An antibody Fv against a bacterial thiamine-binding domain protein

The surface this antibody covers runs from a helix and its neighbouring loop, across exposed strands with acidic and basic side chains, to the target's C-terminal tail. The target is a thiamine-binding protein domain-containing protein from an Acidimicrobiaceae bacterium. All structures and outcomes here are computed predictions, not measurements.

Target: MLSRMRIEFTIEPWVEGGHPPYVVAAVSTAEASGLDIDLGPFGTGVEGPADELYRLVPSVLEAAMTAGAERVSLQISWVPDR

Starting design: VH: EVKLEESGGGLVQPGGSMKLSCVASGFDFDHRRMNWVRQSPEKGLDWVAEIKYRSQNYVTHYAESVKGRFTISRDDSKNSVYLQMNNLRPEDTGIYYCTPSRNGIMYWGQGTLVTVSA VL: DVVMTQTPLSLPVSLGDQASISCRSSQSVDPELLRLRFHWFLQKPGQSPKLLIYKASNRASGVPERFSGSGSGTDFTLKISRVEAEDLGVYFCSQSLQYPFTFGGGTKLEIK

Computed backbone of the complex, before any changes:
């Protein structure tokens, strides 16, 4: 039984009315995982098996920072199976 | 193979109520959002409601035209999703499809016909 | 609400012709991300819609190479390089980036 995890990204600076290149880069990287991506107005959530999320997090962080993000805030939590 | 079997449609008078059901198999239902989408000749395809899964707190969203009248729900133990429809109007007439989603709607059932007519 | 406008509404063709269908969104909160939630469906007569192209340009399993999707921002195009009889039906575009999720009005591909 694989444990499930949820991660949430907030990427700054926030820009009203659109998504800057660093948000697009991070989201596009997360999309390549095929995991369930929750695109919200104040952040991006990703849920799935913990091992896949452990691999995904560094890639998302690097994509965002390389594309010009000033800050990435990350929350990680376990998702109970039962 | 993904299977989605909608049921519960039929003829109902305006102001009436009806409950649709959908039984799903062939995918991980417990980690998939579920939707109802309806189709009519006059309005085309018209998204109705979404329910997220347990770890997303079963959050729901509704089209404005049905908010307050329709309730989406799910029973994970039965791989089933439901649509309770109250105060039905003629414009609610259409074929109702059950659709799972992950990063968008990708699969459709065969649909169940709802006719709201006096 | 995001309005998805398809053109043309009806597309009569001869078999073997190339066909092109356009879909344009009225607005996107995130035009750079719309393509990630933009899909094309085909509904053949008497059937439910079926996924044809996902994320604007990726063919669903079993979809022939004569189908291609393209576009970004708010403008998307579906092309069929050589129309076959099995391609007839109604094509719908969709967006599921912003609630409420919305669909194009459909393009009926039919034989002249």
């Amino acid at each position: 039984m694989l444990s499930r995890m949820r991660i949430e990204f907030t990427i700054e600076p926030w820009v009203e009315g659109g998504h800057p290149p660093y948000v697009v880069a991070a989201v596009s990287t997360a999309e390549a995982s095929g995991l369930d991506i929750d695109l919200g107005p104040f952040g991006t959530g990703v849920e799935g098996p913990a091992d896949e999320l452990y691999r995904l997090v560094p890639s998302v962080l690097e994509a965002a920072m390389t594309a010009g993000a000033e800050r990435v805030s990350l929350q990680i939590s376990w998702v109970p199976d039962r | 193979e993904v299977k989605l079997e909608e049921s519960g449609g039929g003829l109902v008078q305006p102001g009436g109520s009806m409950k649709l059901s959908c039984v799903a198999s062939g995918f991980d239902f417990d980690h998939r959002r579920m939707n109802w989408v309806r189709q009519s000749p006059e309005k085309g395809l018209d998204w109705v409601a979404e329910i997220k899964y347990r770890s997303q707190n079963y959050v729901t969203h509704y089209a404005e035209s049905v908010k307050g009248r329709f309730t989406i729900s799910r029973d994970d133990s039965k791989n089933s999703v439901y649509l309770q429809m109250n105060n039905l109007r003629p414009e609610d007439t259409g074929i109702y499809y059950c659709t799972p989603s992950r990063n968008g709607i990708m699969y459709w059932g065969q649909g169940t016909l709802v006719t709201v007519s006096a | 609400d995001v309005v998805m406008t398809q053109t043309p509404l009806s597309l009569p063709v001869s078999l073997g012709d190339q066909a092109s269908i356009s879909c344009r969104s009225s607005q996107s909160v995130d035009p750079e991300l719309l393509r990630l939630r933009f899909h094309w469906f085909l509904q053949k007569p008497g059937q439910s819609p079926k996924l044809l192209i996902y994320k604007a340009s990726n063919r669903a399993s079993g979809v022939p190479e004569r189908f291609s999707g393209s576009g970004s921002g708010t403008d998307f195009t579906l092309k069929i390089s050589r129309v076959e009889a099995e391609d007839l039906g109604v094509y719908f575009c969709s967006q599921s980036l912003q609630y409420p999720f919305t669909f194009g009005g459909g393009t009926k591909l039919e034989i002249k």

Numbering is sequential along each chain. Binder residues are marked VH or VL, and all others belong to the target. Each trial is compared with the parent, the best design so far.

Problem 1: What do VH R54G and S55F do together in CDR-H2?

Solution: The variant ranks worse. In the parent, VH Arg54 hydrogen-bonds to the Asp81 backbone and rests against Arg82, while VH Ser55 bonds to Glu47 and touches Val79. Neither glycine nor phenylalanine can make those side-chain bonds, but the new pose is too uncertain to confirm a cause.

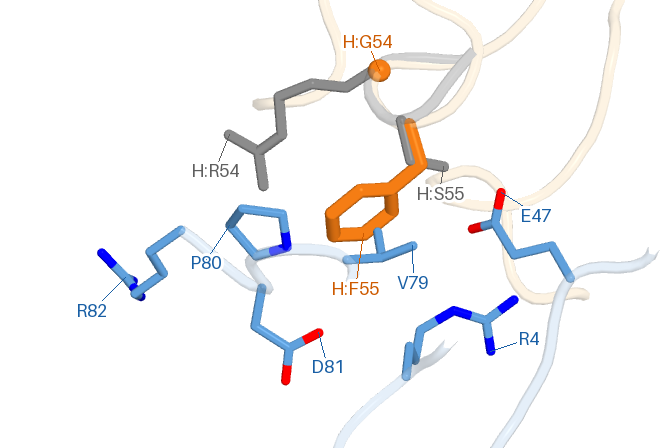
VH R54G and S55F on the parent's pose near Glu47, Val79, Asp81 and Arg82, with old side chains gray, new ones orange and target residues blue. Only one of the repeated predictions is pictured each time, with dashes for its possible hydrogen bonds; the discussion ignores those that don't recur across predictions.

Problem 2: How does VH R54S fare alone?

Solution: It scores about level with the parent, which stays. Serine gives up the Asp81 bond and only grazes Arg82, but VH His31 picks up a bond to the Asp81 backbone, perhaps compensating.

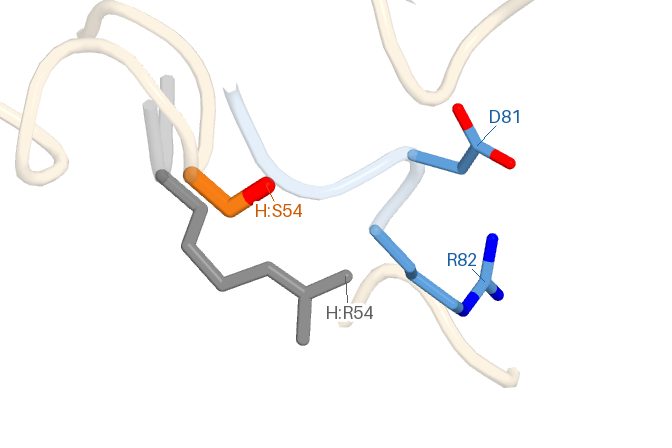
VH R54S beside Asp81 and Arg82.

Problem 3: What follows from VH Y53R with VL D30T?

Solution: The pair ranks better and becomes the parent. VH Tyr53 lay against Asp36 and Glu47, hydrogen-bonding to the former. Arginine forms salt bridges with Asp36, Asp38 and Glu47, despite the like charge of Arg6 nearby. In CDR-L1, VL Thr30 still touches His19 but lacks aspartate's hydrogen bond.

Elsewhere, VH Gln56 gains a bond to Asp38 and VL Leu97 meets Leu39, while losses include the VH Lys52 bridge to Asp38 and the VH His31 bond to Arg4. A cation among three carboxylates is an appealing explanation, though neither substitution is tested alone.

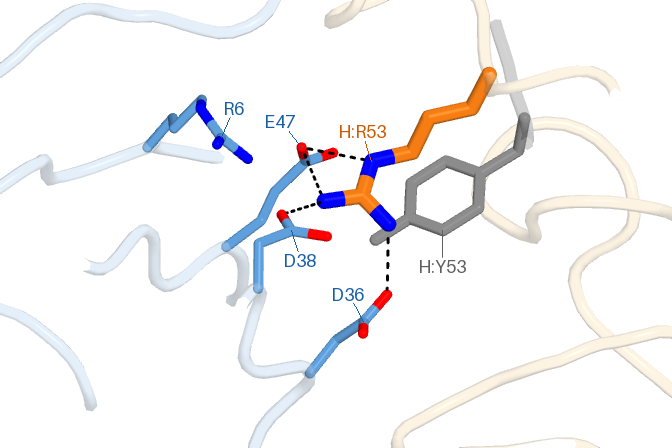
VH Y53R among Arg6, Asp36, Asp38 and Glu47.

Problem 4: Where do VH R54K and VL K55Y lead?

Solution: The modelled interaction gets much weaker, with no reliable pose. VH Arg54 now bonds to the Pro80 backbone, and VL Lys55 in CDR-L2 forms a salt bridge with Glu31. Since VH position 54 accepted serine earlier, the loss of the VL charge is the likelier cause.

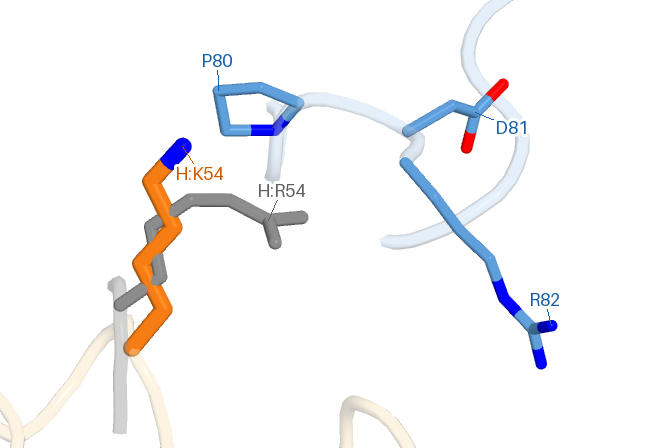
VH R54K near Pro80, Asp81 and Arg82.

Problem 5: What about VH R102D in CDR-H3?

Solution: It scores far below the parent. Arginine bonded to the Gly34 backbone and lay along Asp36. Aspartate loses these contacts and puts a negative charge near Asp36, which probably repels it.

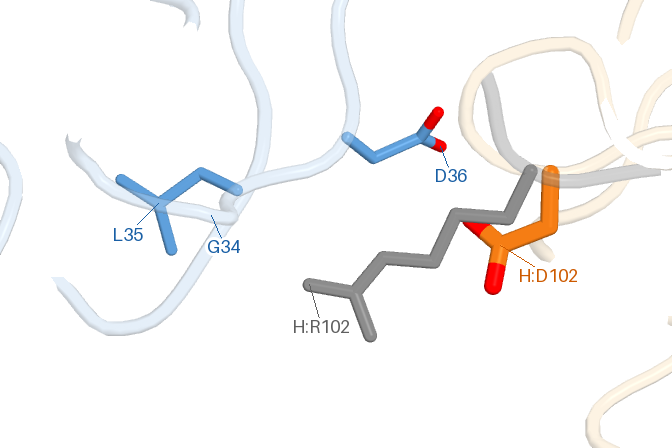
VH R102D beside Gly34, Leu35 and Asp36.

Problem 6: How do VH R33G and VL T30Q compare with the parent?

Solution: They rank far worse. VH Arg33 in CDR-H1 bridged Asp36 and Asp38, and VL Thr30 touched His19. The variant cannot be placed with confidence, but glycine has no charge to offer those aspartates, a plausible cost.

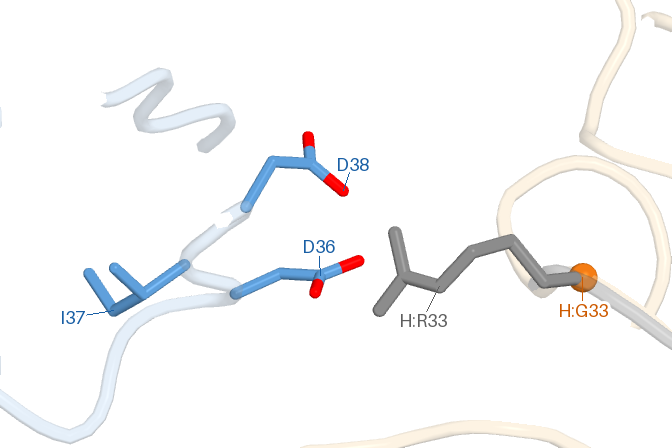
VH R33G on the parent's pose near Asp36, Ile37 and Asp38.

Problem 7: What happens with VL V29K and R37D?

Solution: The predicted interaction weakens sharply, and the pose is uncertain. VL Val29 only brushed Gly17, whereas VL Arg37 bridged Glu31, bonded to the Ile37 backbone and leaned on Leu39. Reversing that charge looks the more disruptive change, although the two are not separated.

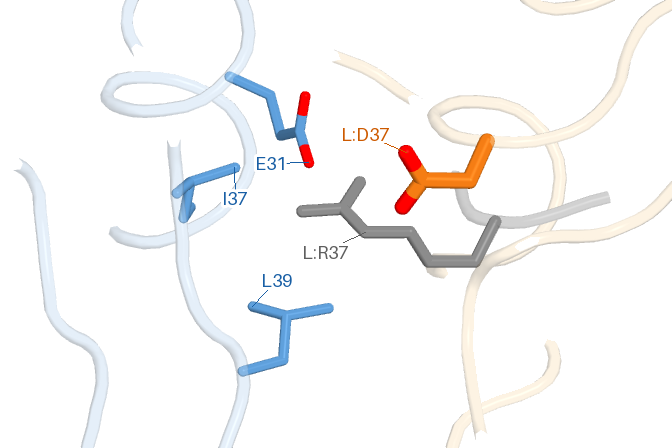
VL R37D near Glu31, Ile37 and Leu39.

Problem 8: What does VH R33D do by itself?

Solution: It ranks far worse. The bridges to Asp36 and Asp38 vanish, and aspartate finds no lasting partner. VH Arg53 also loses its Asp36 bridge, while VH Arg102 gains one. Along with the glycine result, this suggests that VH position 33 needs its positive charge.

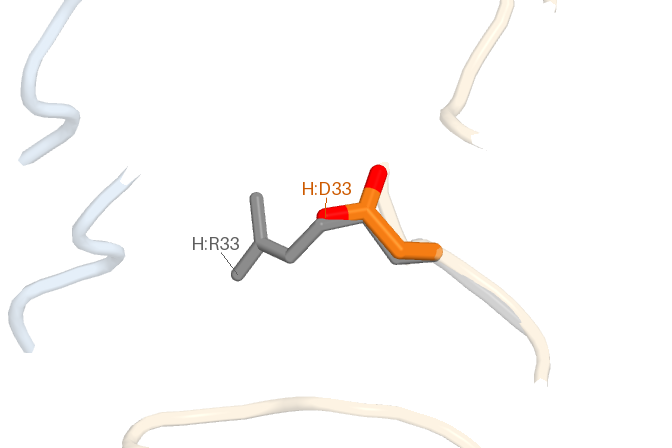
VH R33D with the parent laid onto the new pose and no target residue close enough to draw.

Problem 9: What is the effect of VL L33G?

Solution: The variant scores far below the parent. Leucine sat against His19 and Val27, where the loop meets the helix. There is no dependable new pose, but removing the side chain presumably leaves this partly nonpolar patch uncovered.

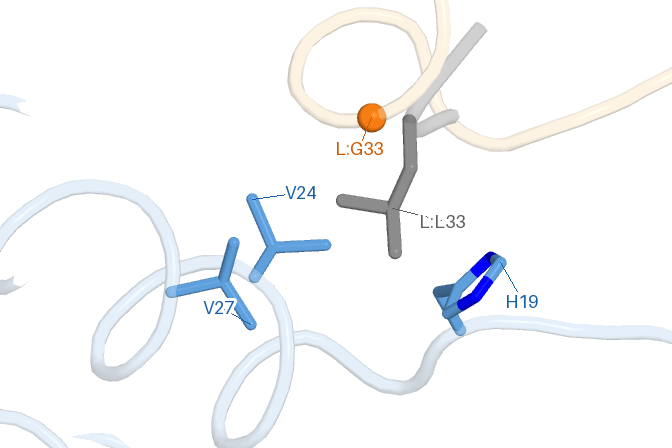
VL L33G near His19, Val24 and Val27.

Problem 10: How does the pairing of VH D30K and R54H turn out?

Solution: The modelled interaction gets much weaker. VH Asp30 had a salt bridge with Arg82, whereas lysine merely skims Asp81. Histidine loses the Pro80 bond and hardly reaches Pro80 or Arg82. Both holds on the tail loosen, and the earlier serine result casts more suspicion on the charge reversal.

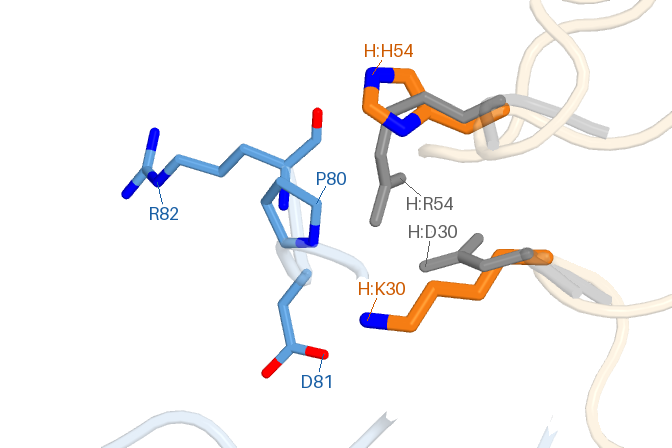
VH D30K and R54H beside Pro80, Asp81 and Arg82.

Problem 11: What comes of VL T30G with L33R?

Solution: The pair ranks far worse, without a trustworthy pose. Both original residues touched His19, and the leucine also met Val27. Glycine removes a side chain and arginine brings charge to a spot beside valines, so either could contribute.

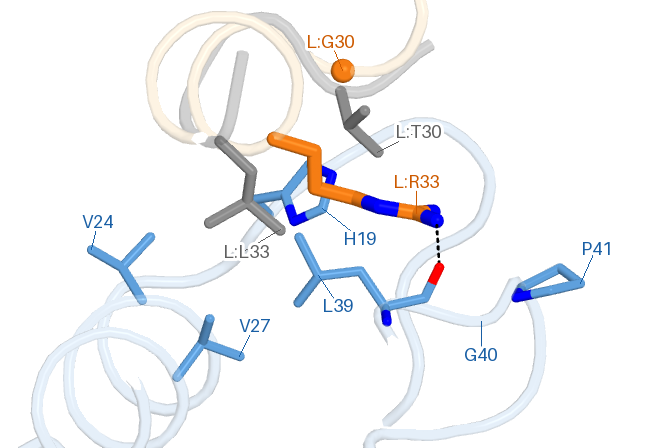
VL T30G and L33R near His19, Val24, Val27 and Leu39.

Problem 12: How does VL L36V fare in CDR-L1?

Solution: It scores far below the parent. Leucine rested against Glu31 on the helix. The shorter, beta-branched valine may fall short or reshape the loop, but the pose is unresolved, and one contact hardly explains so large a drop.

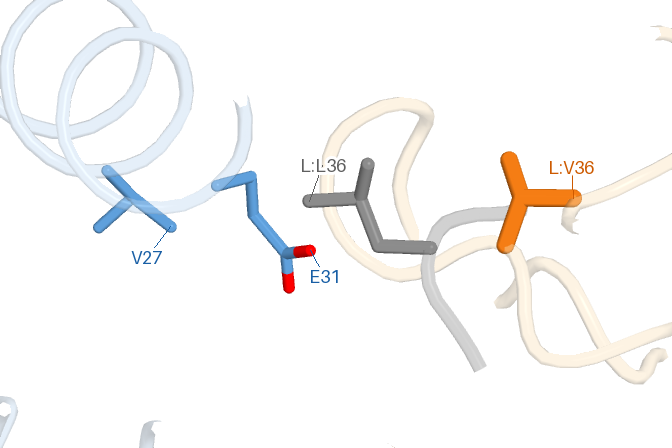
VL L36V near Val27 and Glu31.

Problem 13: What do VH K52R and VL E32Y bring?

Solution: The variant ranks far worse. Neither residue at VH position 52 holds a steady contact, and VL Tyr32 settles against His19 and Val24, which glutamate only grazed. However, VH Arg33 loses its Asp36 bridge and VH Arg54 its Pro80 bond, while VH His31 gains a bond to Asp81. The losses may outweigh the gains.

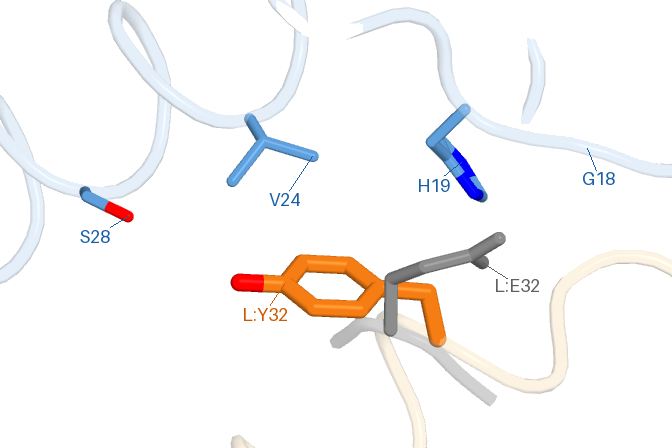
VL E32Y beside His19 and Val24.

Problem 14: What is the outcome of VL T30A with L33W?

Solution: The pair scores below the parent. Tryptophan goes beyond leucine's contacts, bonding to His19 and touching Val23, Val24, Val27 and Leu39. Meanwhile alanine nearly loses His19, and VL Leu97 leaves Leu39. The ring may be crowding its neighbours, though the alanine could also be responsible.

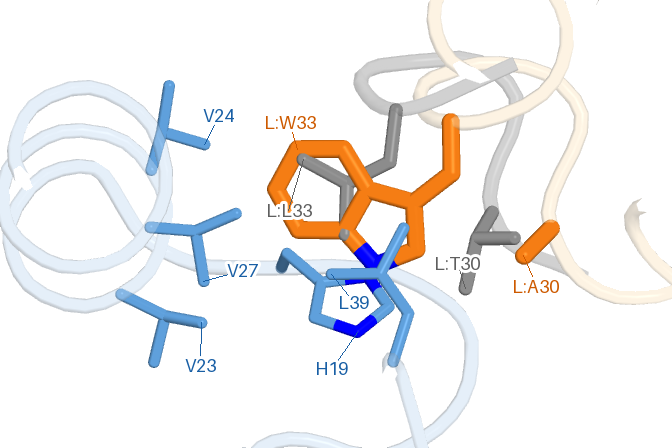
VL T30A and L33W near His19, Val23, Val24, Val27 and Leu39.

Problem 15: What does VH M106L do in CDR-H3?

Solution: The modelled interaction gets stronger, and this becomes the parent. Neither methionine nor leucine touches the target consistently. VH Arg33 ends up near Arg6, and VH Arg53 lies less snugly against Glu47. These contacts do not explain the gain, which might come from how leucine supports the loop.

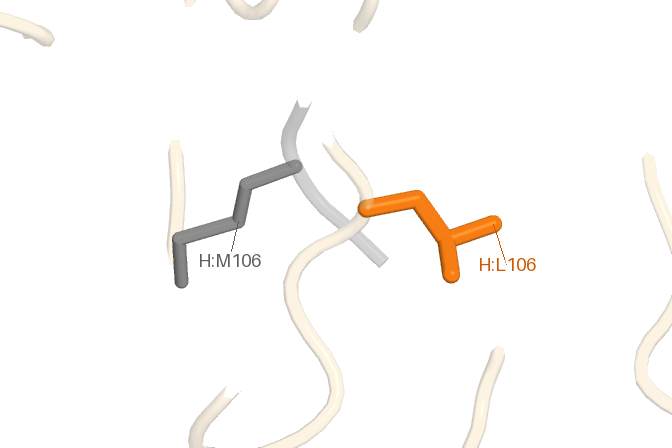
VH M106L with the previous parent laid onto the new pose and no target residue close enough to draw.

Problem 16: How does VL K55S do alone?

Solution: It ranks far worse, and the pose cannot be settled. Serine is too short and lacks the charge to replace lysine's salt bridge with Glu31. The earlier variant with tyrosine here also fell far, suggesting that this ion pair matters.

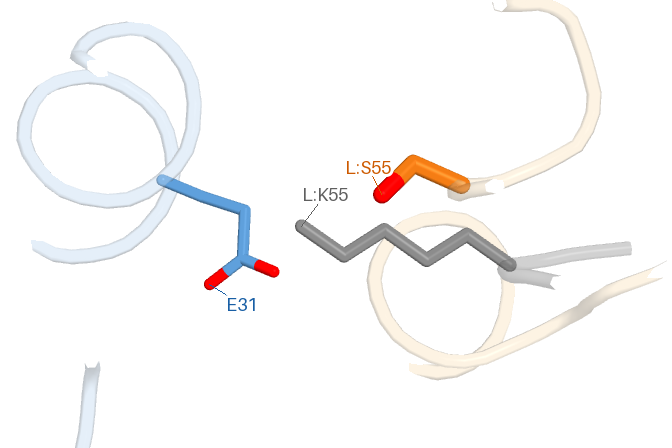
VL K55S near Glu31.

Problem 17: What results from VH R102K with VL T30N?

Solution: The variant scores below the parent. Lysine keeps arginine's contacts with Gly34 and Asp36, and asparagine adds a hydrogen bond to the His19 contact. VH Ser55 slips off Val79, and VH Arg33 moves away from Arg6. These small shifts offer no clear explanation.

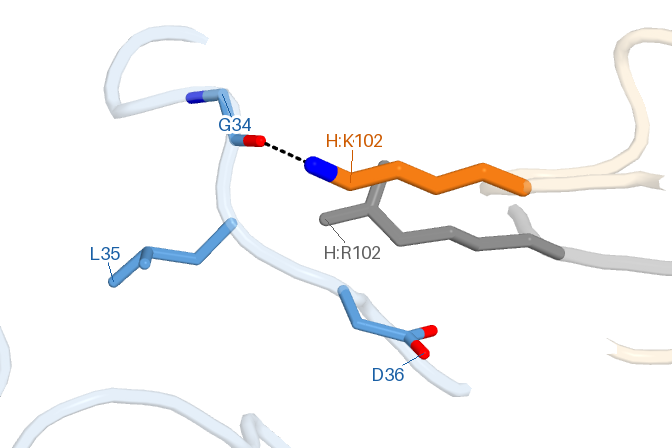
VH R102K beside Gly34, Leu35 and Asp36.

The best design is the one from trial 15, carrying VH Y53R, VH M106L and VL D30T. It ranks far better than the start, and its predicted interface is moderately confident.

Final design: VH: EVKLEESGGGLVQPGGSMKLSCVASGFDFDHRRMNWVRQSPEKGLDWVAEIKRRSQNYVTHYAESVKGRFTISRDDSKNSVYLQMNNLRPEDTGIYYCTPSRNGILYWGQGTLVTVSA VL: DVVMTQTPLSLPVSLGDQASISCRSSQSVTPELLRLRFHWFLQKPGQSPKLLIYKASNRASGVPERFSGSGSGTDFTLKISRVEAEDLGVYFCSQSLQYPFTFGGGTKLEIK

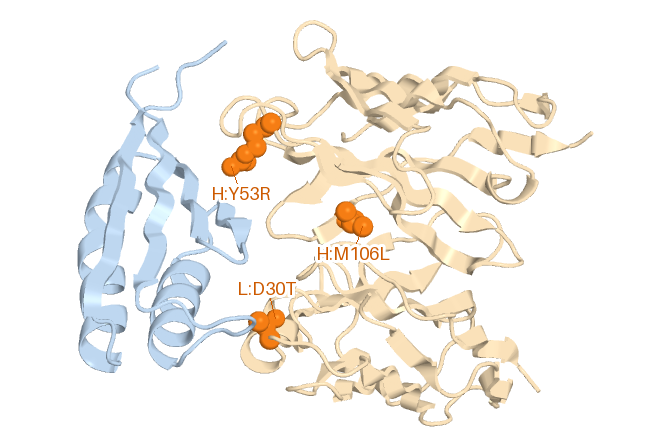
The final complex, with the target pale blue, the binder pale orange and the side chains that differ from the start as orange spheres.

For this target, the predictions favor positive charge facing two acidic sites. VH Arg33 and Arg53 engage Asp36 and Asp38, with VH Arg53 also reaching Glu47, while VL Arg37 and Lys55 pair with Glu31. Between these sites, VH Arg102 and Asn103 donate hydrogen bonds to the backbone of Gly34, Leu35 and Ile37. The tail's Arg82 appears to suit an acidic partner, VH Asp30.

Along the helix, the predictions favor leucine at VL positions 33 and 36, and away from the interface, leucine at VH position 106. VH position 54 shows some latitude, at least for serine in the starting design. They argue against placing carboxylates opposite the acidic sites, removing the cations that face them, or shrinking the CDR-L1 leucines. The variants that add aromatic bulk near His19 make more contacts there yet rank worse.